# Nanobody replacements against a DNA repair methyltransferase

The target is a methylated-DNA--protein-cysteine methyltransferase from Bacillota. Its site combines loop residues, several of which offer backbone hydrogen bonds, with a helix near the C-terminus.

Target sequence: MYYDEVDSPLGTITLIGDQTNLFSLFYGTFIENQMDVINWCQKHGLPTDMTQSSNHFTSAIHQLDEYFQGKRQTFSISYQLFGTTFQKKVWHALIKNVPFGDIWSYKDLAEQVGSPKAVRAIGGAMNKNPISIIVPCHRVIGTSGKLVGYGSGVDKKQYLLQLEKGKS

Starting nanobody: EVQVVESGGGLVQPGGSLRLSCAASGFTLGSRYYSMGWYRQAPGNQHERVAIILGLGAEYYPDSVKGRFTISRDNAKNTGYLQMNSLKSEDTAVYYCAAASIGPDGDDYWGQGTQVTVSS

Predicted structure:
């Protein structure tokens, strides 16, 4: 398993993956999150030995830099999602249906995944997003405009939404 | 206490314009911690969001009104606005202003509504 760190306007971002696929993208340093990363890898049957390697993430880091500069709207990164069947259904629905510069409500997402009463479970899936930004959980807001359900906090969610409208 | 009150509704002909006002109290319009939005409900329908402005100023519109409706705010008057142009009969509804704390523990607050009728 490989990791690397990149600086961003939202602080340090850590990338986790193998030779081919990105598995996780999260805010904070690897050291700050090392125990959580080990536990996450064990839960999903992944190796826990990590080697820092920028070579495995050159394209992902470049694309993230372009995104934060407002120069990129879509990503072309090989990734693999680890989670429950329901969580992956939620994350795939976001990737497919909520492009750069758009927003959905929790109700819209609940209807799309065929579980209109599952708004709380959707919030749980959003908080467990393994690949922030690329899985666009930041684009889902409450019907009245609340920015709840983003695992990395309201301030980061608001920053990303402003960036995508060109007002950061 | 957070409160919003709408005004500016009325009867207008197709192709006409109206400007709705949303007077806010109990929070500062333009605070990064509050969003403000406009919603409408026609008889027998659910609420539809027609505009929202987030705390840092990002604006969102559904395709049904994009290019015709504009949300704005005047922070000196602590008042939000919805400019509605090129009005159509399908825009006939009760229009609501709502404010929401963007944080996890905040409530949302709705006005009483103002009727907009688009009829020849």
């Amino acid at each position: 398993m490989y990791y690397d760190e990149v600086d961003s306007p939202l602080g340090t971002i850590t990338l986790i993956g193998d030779q081919t696929n990105l598995f996780s993208l999260f805010y904070g340093t690897f050291i700050e999150n090392q125990m959580d990363v080990i536990n996450w890898c064990q839960k999903h049957g992944l190796p826990t030995d990590m080697t820092q390697s920028s070579n495995h993430f050159t394209s992902a880091i470049h694309q993230l830099d372009e995104y934060f500069q407002g120069k990129r709207q879509t990503f072309s990164i090989s990734y693999q999602l680890f989670g429950t069947t329901f969580q992956k259904k939620v994350w795939h629905a976001l990737i497919k249906n909520v492009p750069f510069g758009d927003i959905w409500s929790y109700k819209d997402l609940a209807e799309q995944v065929g579980s209109p009463k599952a708004v709380r479970a959707i919030g749980g899936a959003m908080n467990k997003n393994p690949i922030s930004i690329i899985v666009p959980c930041h684009r889902v807001i409450g019907t009245s405009g609340k920015l709840v359900g983003y695992g990395s906090g309201v301030d980061k969610k608001q920053y990303l939404l402003q960036l995508e409208k060109g007002k950061s | 206490e957070v409160q919003v009150v709408e005004s500016g509704g009325g009867l207008v002909q197709p192709g006409g314009s109206l400007r709705l006002s949303c007077a806010a109290s109990g929070f500062t319009l333009g605070s990064r911690y509050y969003s403000m939005g406009w919603y409408r409900q026609a008889p027998g329908n659910q609420h539809e969001r027609v505009a929202i402005i987030l705390g840092l100023g990002a604006e969102y519109y559904p395709d049904s009104v994009k290019g015709r409706f504009t949300i704005s705010r005047d922070n000196a008057k602590n008042t939000g606005y919805l400019q509605m142009n090129s009005l159509k009969s399908e825009d006939t509804a009760v229009y609501y202003c709502a404010a929401a704390s963007i944080g996890p523990d905040g409530d949302d607050y709705w006005g009483q509504g103002t009727q907009v009728t688009v009829s020849s």

Every structure is computed, and every reported effect comes from a model's assessment of the interface, not from measurement. Numbering is sequential along each chain and follows no antibody scheme.

In the starting model, the binder's CDR1 and CDR2 meet the target helix between D155 and K165, while CDR3 and the framework meet the target loop from T143 to L147. Each candidate is built from and compared with the current lead, initially the starting nanobody. All replacements are in the binder.

## CDR2 and CDR3

Candidate 1 combines L56->H and A58->Q in CDR2. L56 rests against target Q158 and Q162, A58 against target Q162 and K165, and both hydrogen-bond to Q162 through their backbones. On this prediction, the pair would make binding much weaker. The model cannot place the binder reliably. Lost nonpolar contact at 56 or crowding at 58 could be responsible.

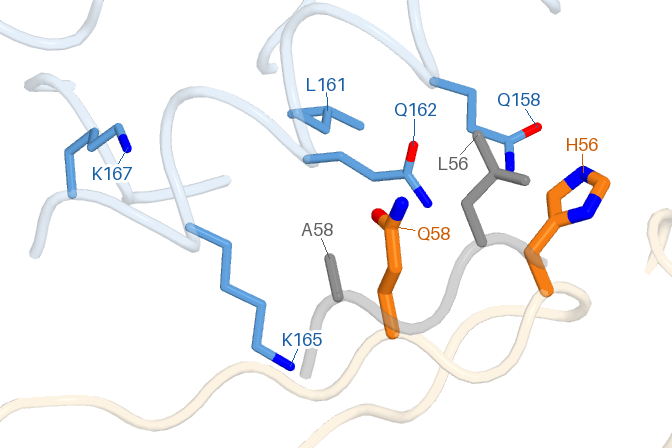
L56->H and A58->Q near target Q158, Q162 and K165, with old side chains in gray, new ones in orange and target residues in blue. Throughout, dashed lines are the polar contacts of just the one model drawn; the text counts only contacts that most of the models share.

Candidate 2 makes P104->E and D108->E in CDR3. P104 grazes target V148 and V154, while D108 lies against target S144 and hydrogen-bonds to it. Should both be made, recognition of the target is predicted to improve. E104 settles against V148, and E108 keeps the S144 contacts while reaching target K146. Framework R49 also gains a hydrogen bond to the backbone of target G142. Glutamate's extra methylene may bring its charge nearer the lysine, though either replacement could supply the gain. Both carry forward in the current lead.

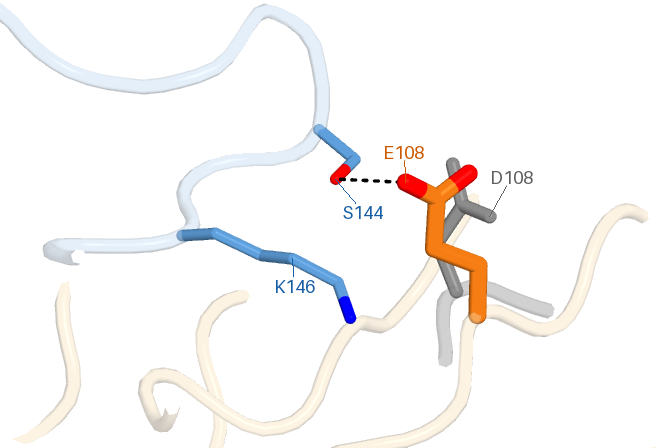
D108->E beside target S144 and K146.

Candidate 3 makes G57->R in CDR2, where the glycine only brushes target Q162. Upon this replacement, the modelled complex forms far less readily. No dependable binding arrangement emerges. Glycine allows backbone angles that other residues disfavor, so the loop may need it for its shape.

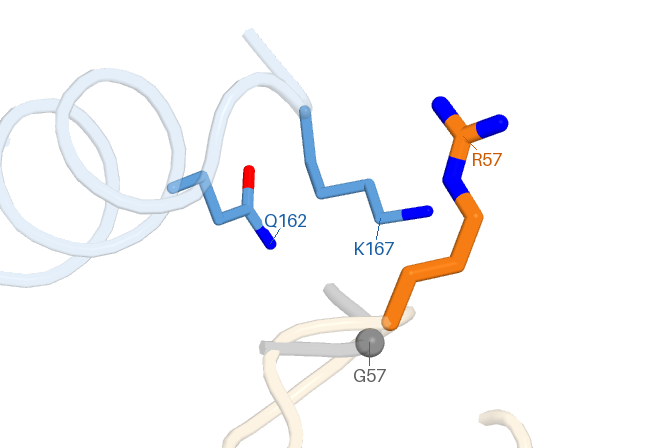
G57->R near target Q162 and K167.

Candidate 4 pairs A58->R with S101->F in CDR3. A58 contacts target K165 and makes a backbone hydrogen bond to target Q162, while S101 skims target K146. The prediction is for much weaker binding. The binder's placement becomes uncertain. Arginine would bring bulk and positive charge next to K165, but the phenyl ring could also disturb CDR3.

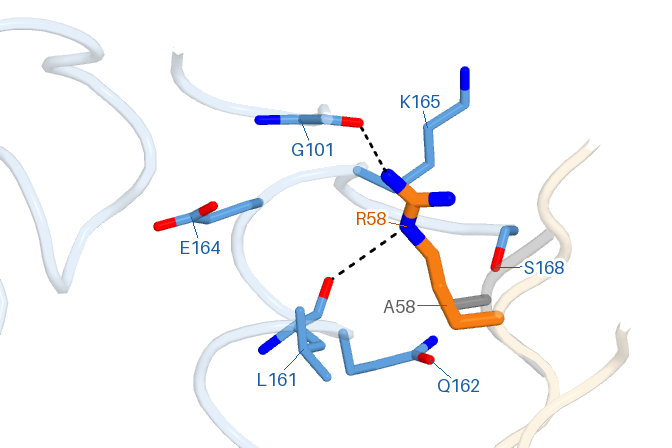
A58->R near target L161, Q162, E164 and K165.

Candidate 5 makes E104->P and D107->P in CDR3. E104 lies against target V148, and D107 has only marginal contact with target K146. With these made, recognition is expected to deteriorate sharply. The model finds no convincing complex. The starting nanobody accommodates P104, so suspicion falls more on P107, which removes a charge and restricts the backbone, although it is not tested alone.

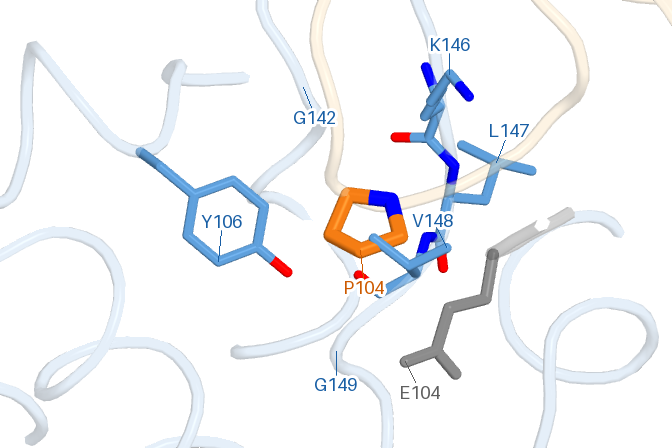
E104->P, laid onto the earlier design's pose, near target K146, L147 and V148.

Candidate 6 combines E59->Y in CDR2 with I102->P in CDR3. The E59 backbone hydrogen-bonds to target K165. I102 nestles against target L147 and V154 and shares a backbone-to-backbone hydrogen bond with L147. Upon these replacements, the complex is predicted to form less readily. Y59 hardly reaches K165, and P102 keeps only V154. Framework contacts shift, and binder R32 loses its salt bridge to target D155. Proline has no amide hydrogen and a constrained backbone, which plausibly explains the lost pairing with L147, though Y59 may share the cost.

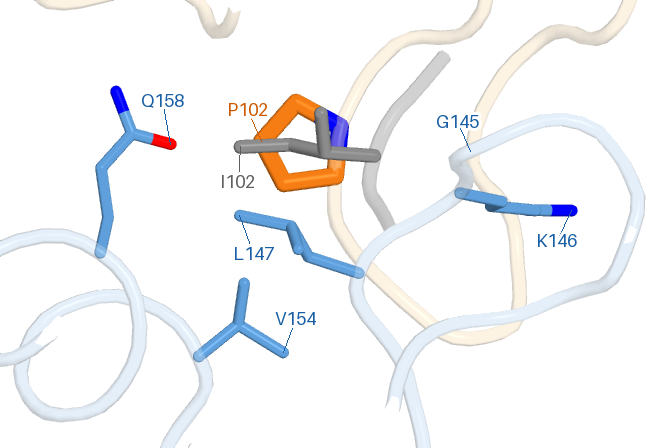
I102->P near target K146, L147 and V154.

## The target helix and its surroundings

Candidate 7 makes R32->N in CDR1 and E104->D in CDR3. R32 forms the salt bridge with target D155, and E104 contacts target V148. On this prediction, the pair would weaken binding. N32 merely grazes target Q158, D104 scarcely reaches V148, and binder R49 loses its bond to target G142. Both new side chains appear too short to maintain the earlier contacts.

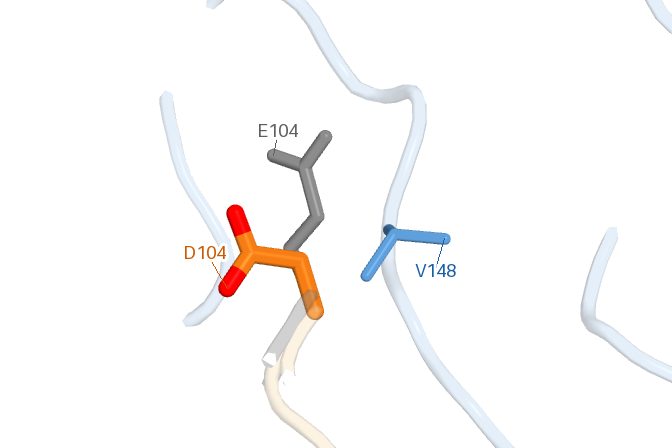
E104->D beside target V148.

Candidate 8 makes G57->H, at the CDR2 glycine that lightly touches target Q162. Should it be made, predicted recognition will deteriorate greatly. The binder has no reliable placement. Histidine is mostly neutral yet fares like arginine, suggesting a problem of size or backbone geometry more than charge.

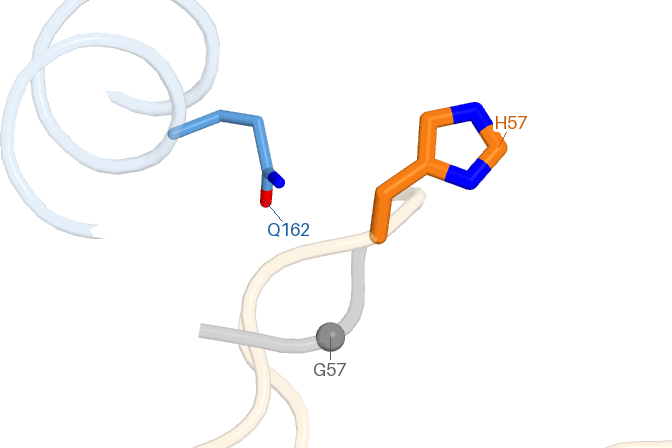
G57->H beside target Q162.

## CDR3 along the target loop

Candidate 9 combines A100->M and G103->F. A100 sits against target S144, and G103 lies at the fringe of target K146, V148 and V154. With both replaced, the computed complex forms much less readily. Its geometry is too uncertain to assign contacts. Methionine may not fit against the target loop, or phenylalanine may distort CDR3.

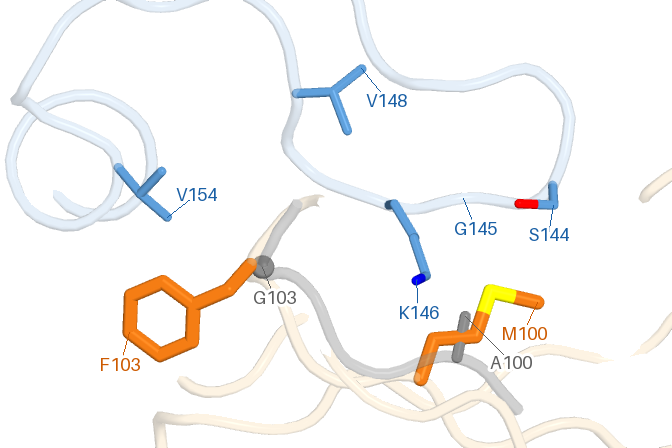
A100->M and G103->F near target S144, K146, V148 and V154.

Candidate 10 makes I102->Y and G106->T. I102 holds its backbone pairing with target L147 and its nonpolar contacts with L147 and V154, while the G106 backbone hydrogen-bonds to target K146. These replacements would make binding far weaker, by the model's account. No trustworthy pose results. Tyrosine may be too large for the isoleucine's place, and branched threonine may strain the loop at 106.

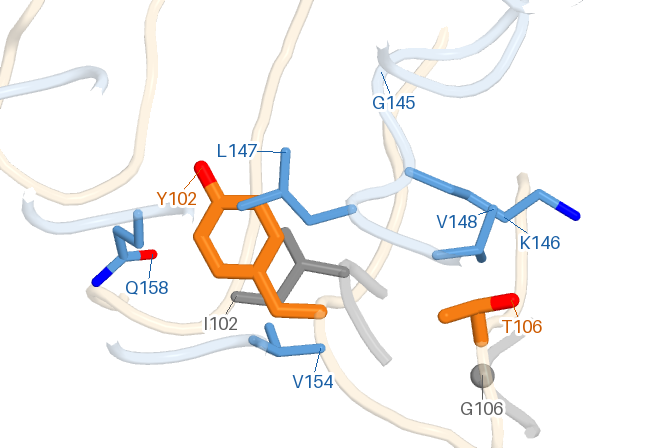
I102->Y and G106->T near target K146, L147, V154 and Q158.

Candidate 11 pairs S101->N with G103->K. Both original residues graze target K146, and G103 also skirts target V148 and V154. Should the pair be made, recognition is expected to improve. N101 and K103 still touch the target only lightly, and binder G55 loses its backbone hydrogen bond to target Q158, so the contacts do not explain the gain. Both replacements join the current lead.

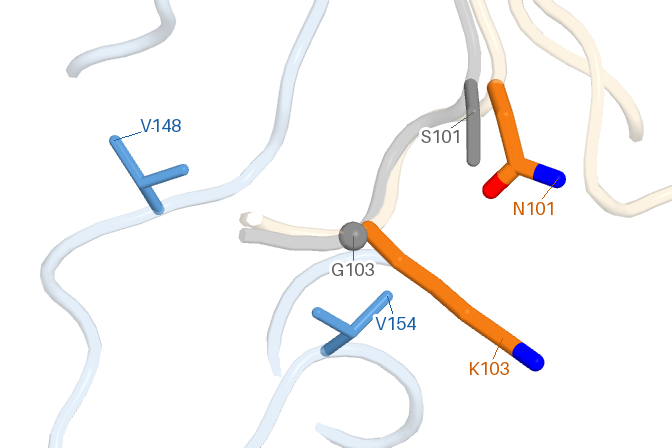
S101->N and G103->K with target V148 and V154.

## The three CDRs across the site

Candidate 12 makes Y33->H in CDR1, where the tyrosine has slight contact with target D155. Upon this replacement, the modelled complex forms about as readily. H33 has no consistent target partner, and binder R49 loses its bond to target G142. The tyrosine seems to contribute little in the current lead, which stays unchanged.

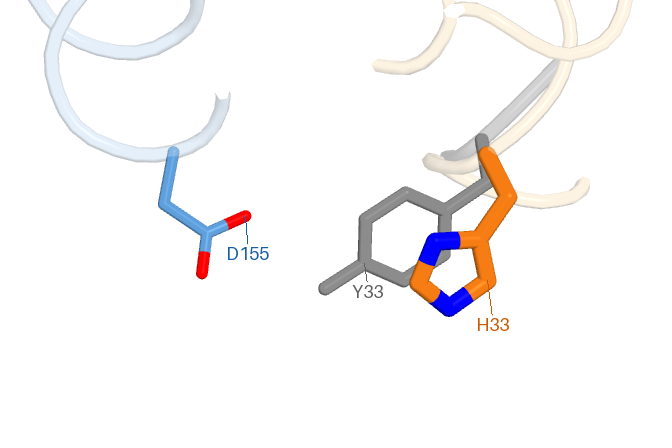
Y33->H near target D155.

Candidate 13 makes G106->Y, at the CDR3 glycine whose backbone hydrogen-bonds to target K146. On this prediction, it would make binding weaker. Y106 loses that bond, and binder E104 leaves target V148. Binder A100 and D105 pick up contacts with K146, and binder K103 with target V154. The loop apparently rearranges around the ring, and the new contacts do not seem to repay the losses.

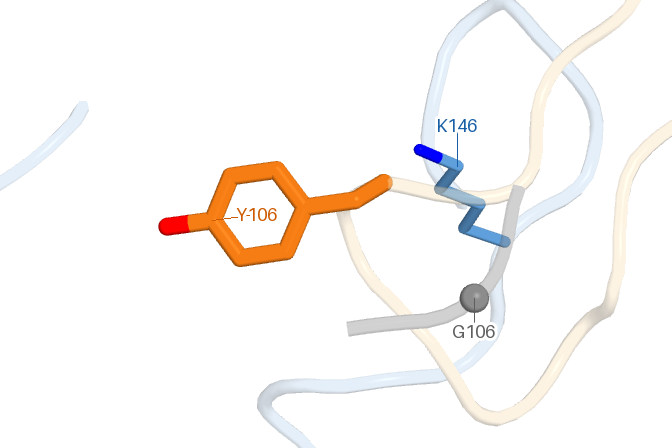
G106->Y beside target K146, with the old binder laid onto the new pose.

Candidate 14 combines Y60->K in CDR2 with K103->D in CDR3. Y60 lies across target D102, I103 and K165 and hydrogen-bonds to the backbone of target L161. Binder K103 only brushes target K146 and V154. If both are made, recognition is predicted to deteriorate severely. The model cannot settle on a complex. Losing the broad aromatic contact is the likelier cause, especially with a new positive charge near K165, but the charge reversal in CDR3 may contribute.

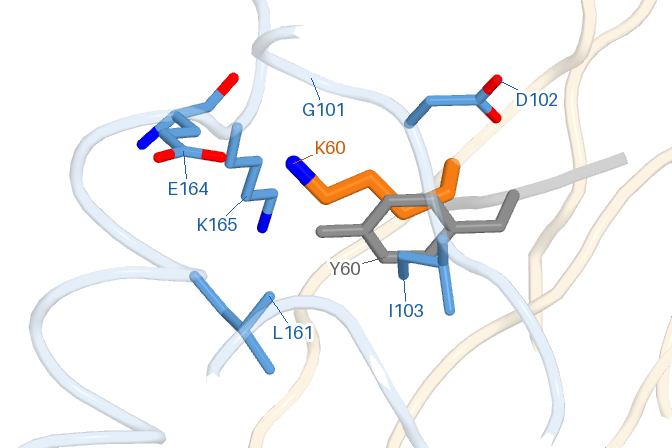
Y60->K among target D102, I103, L161 and K165.

Candidate 15 makes R32->Y in CDR1. In the current lead, R32 makes a backbone hydrogen bond to target Q158 and no longer shows its salt bridge. Upon this replacement, the complex is predicted to form more readily. Y32 keeps the bond and also lies against Q158, probably because a flat ring suits the glutamine side chain. Binder S35 shifts its hydrogen bond from target S144 to G145, framework Y39 and R49 gain contacts with target S144 and I141 respectively, and binder L56 leaves Q158. Y32 carries forward in the current lead.

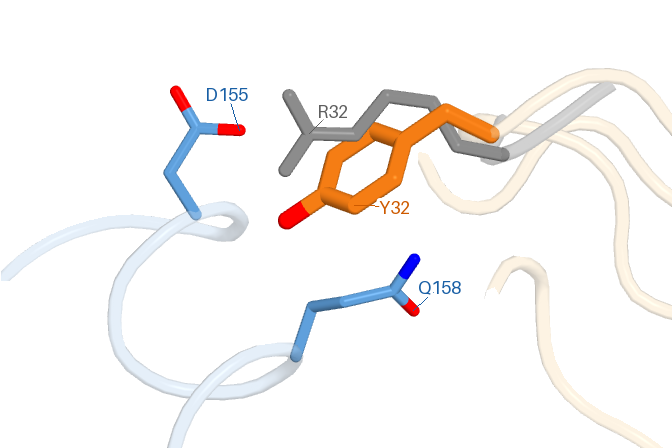
R32->Y beside target D155 and Q158.

Candidate 16 makes G57->L in CDR2, where the glycine now skims target Q162 and K167. The computed effect is much weaker binding. L57 does rest against K167, but the bonds from binder S35 and Y39 to target G145 and S144, respectively, disappear, as does the contact of binder R49 with target I141. S35 returns to S144, and binder L54 meets G145. Charged, aromatic and aliphatic side chains all fare badly here, which points to a structural need for glycine.

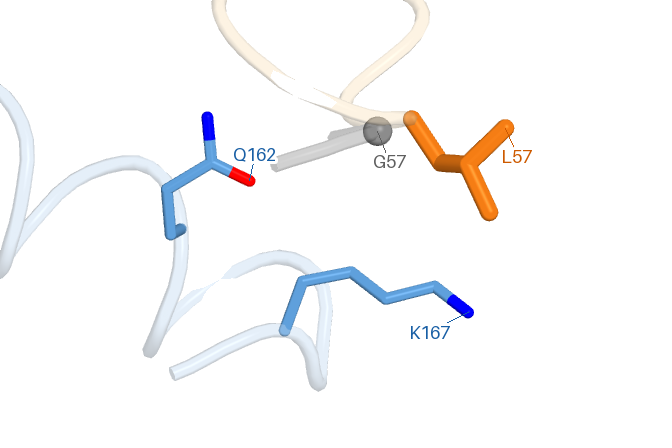
G57->L near target Q162 and K167.

Candidate 17 combines A58->Q and G106->W. A58 sits against target Q162 and K165 with a backbone hydrogen bond to Q162, and the G106 backbone bonds to target K146. Should both be made, modelled recognition will deteriorate markedly. No credible pose remains to inspect. Every candidate that enlarges either residue loses ground, suggesting that both positions suit small residues.

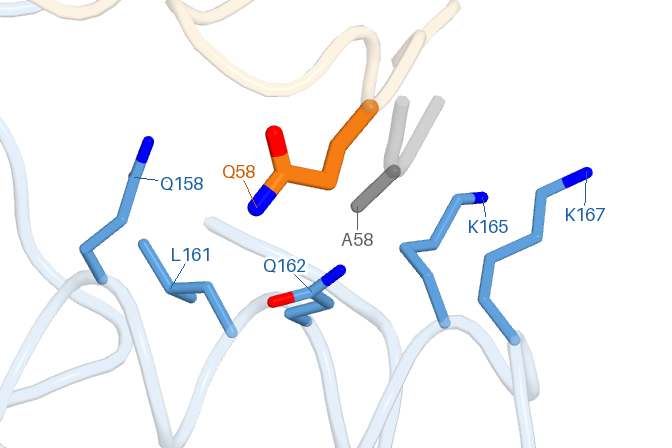
A58->Q near target L161, Q162 and K165.

## The whole interface

The best design overall is candidate 15, which carries R32->Y, S101->N, G103->K, P104->E and D108->E. It is predicted to bind far better than the starting nanobody, with moderate confidence in the modelled interface.

Final sequence: EVQVVESGGGLVQPGGSLRLSCAASGFTLGSYYYSMGWYRQAPGNQHERVAIILGLGAEYYPDSVKGRFTISRDNAKNTGYLQMNSLKSEDTAVYYCAAANIKEDGDEYWGQGTQVTVSS

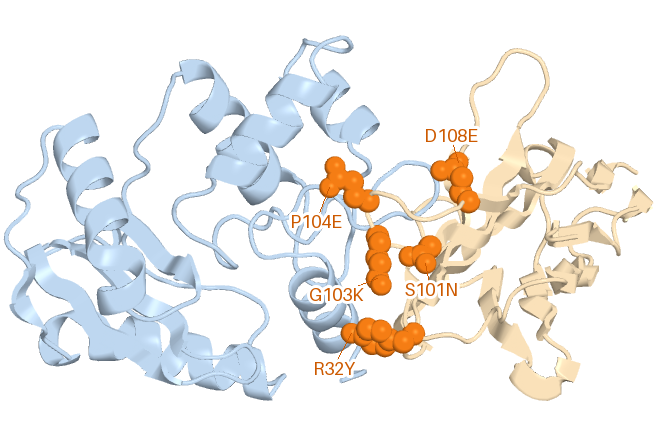
The final complex, with the target in pale blue, the binder in pale orange and side chains that differ from the start as orange spheres.

Along the target helix, the predictions favor aromatic surfaces around a compact CDR2. Tyrosine at binder position 32, against target Q158, is the only gain traced to a single replacement. Binder Y60 spans target I103, L161 and K165, while binder L54, L56 and A58 gather around target Q162. Binder Y33 hydrogen-bonds to target D155 in the final model, although histidine does about as well in an earlier lead.

Along the target loop, they favor an aliphatic residue capable of backbone pairing at binder position 102, as isoleucine provides against target L147. Glutamates at binder 104 and 108, favored as a pair, reach target V148 and K146, with E108 forming a salt bridge in the final model. Binder N101 and K103 are also favored together, for no evident structural reason. The framework contributes polar contacts that no candidate tests: Y39 and R49 bond to the target loop's backbone, Q46 to target K107, and K66 to target D102.

The predictions argue most directly against replacing binder G57 or G106 with large side chains, even where this adds contacts. On the less certain evidence of paired replacements, they also favor keeping alanine at binder 58 and 100, keeping the ring at 60, and avoiding proline at 102 and 107.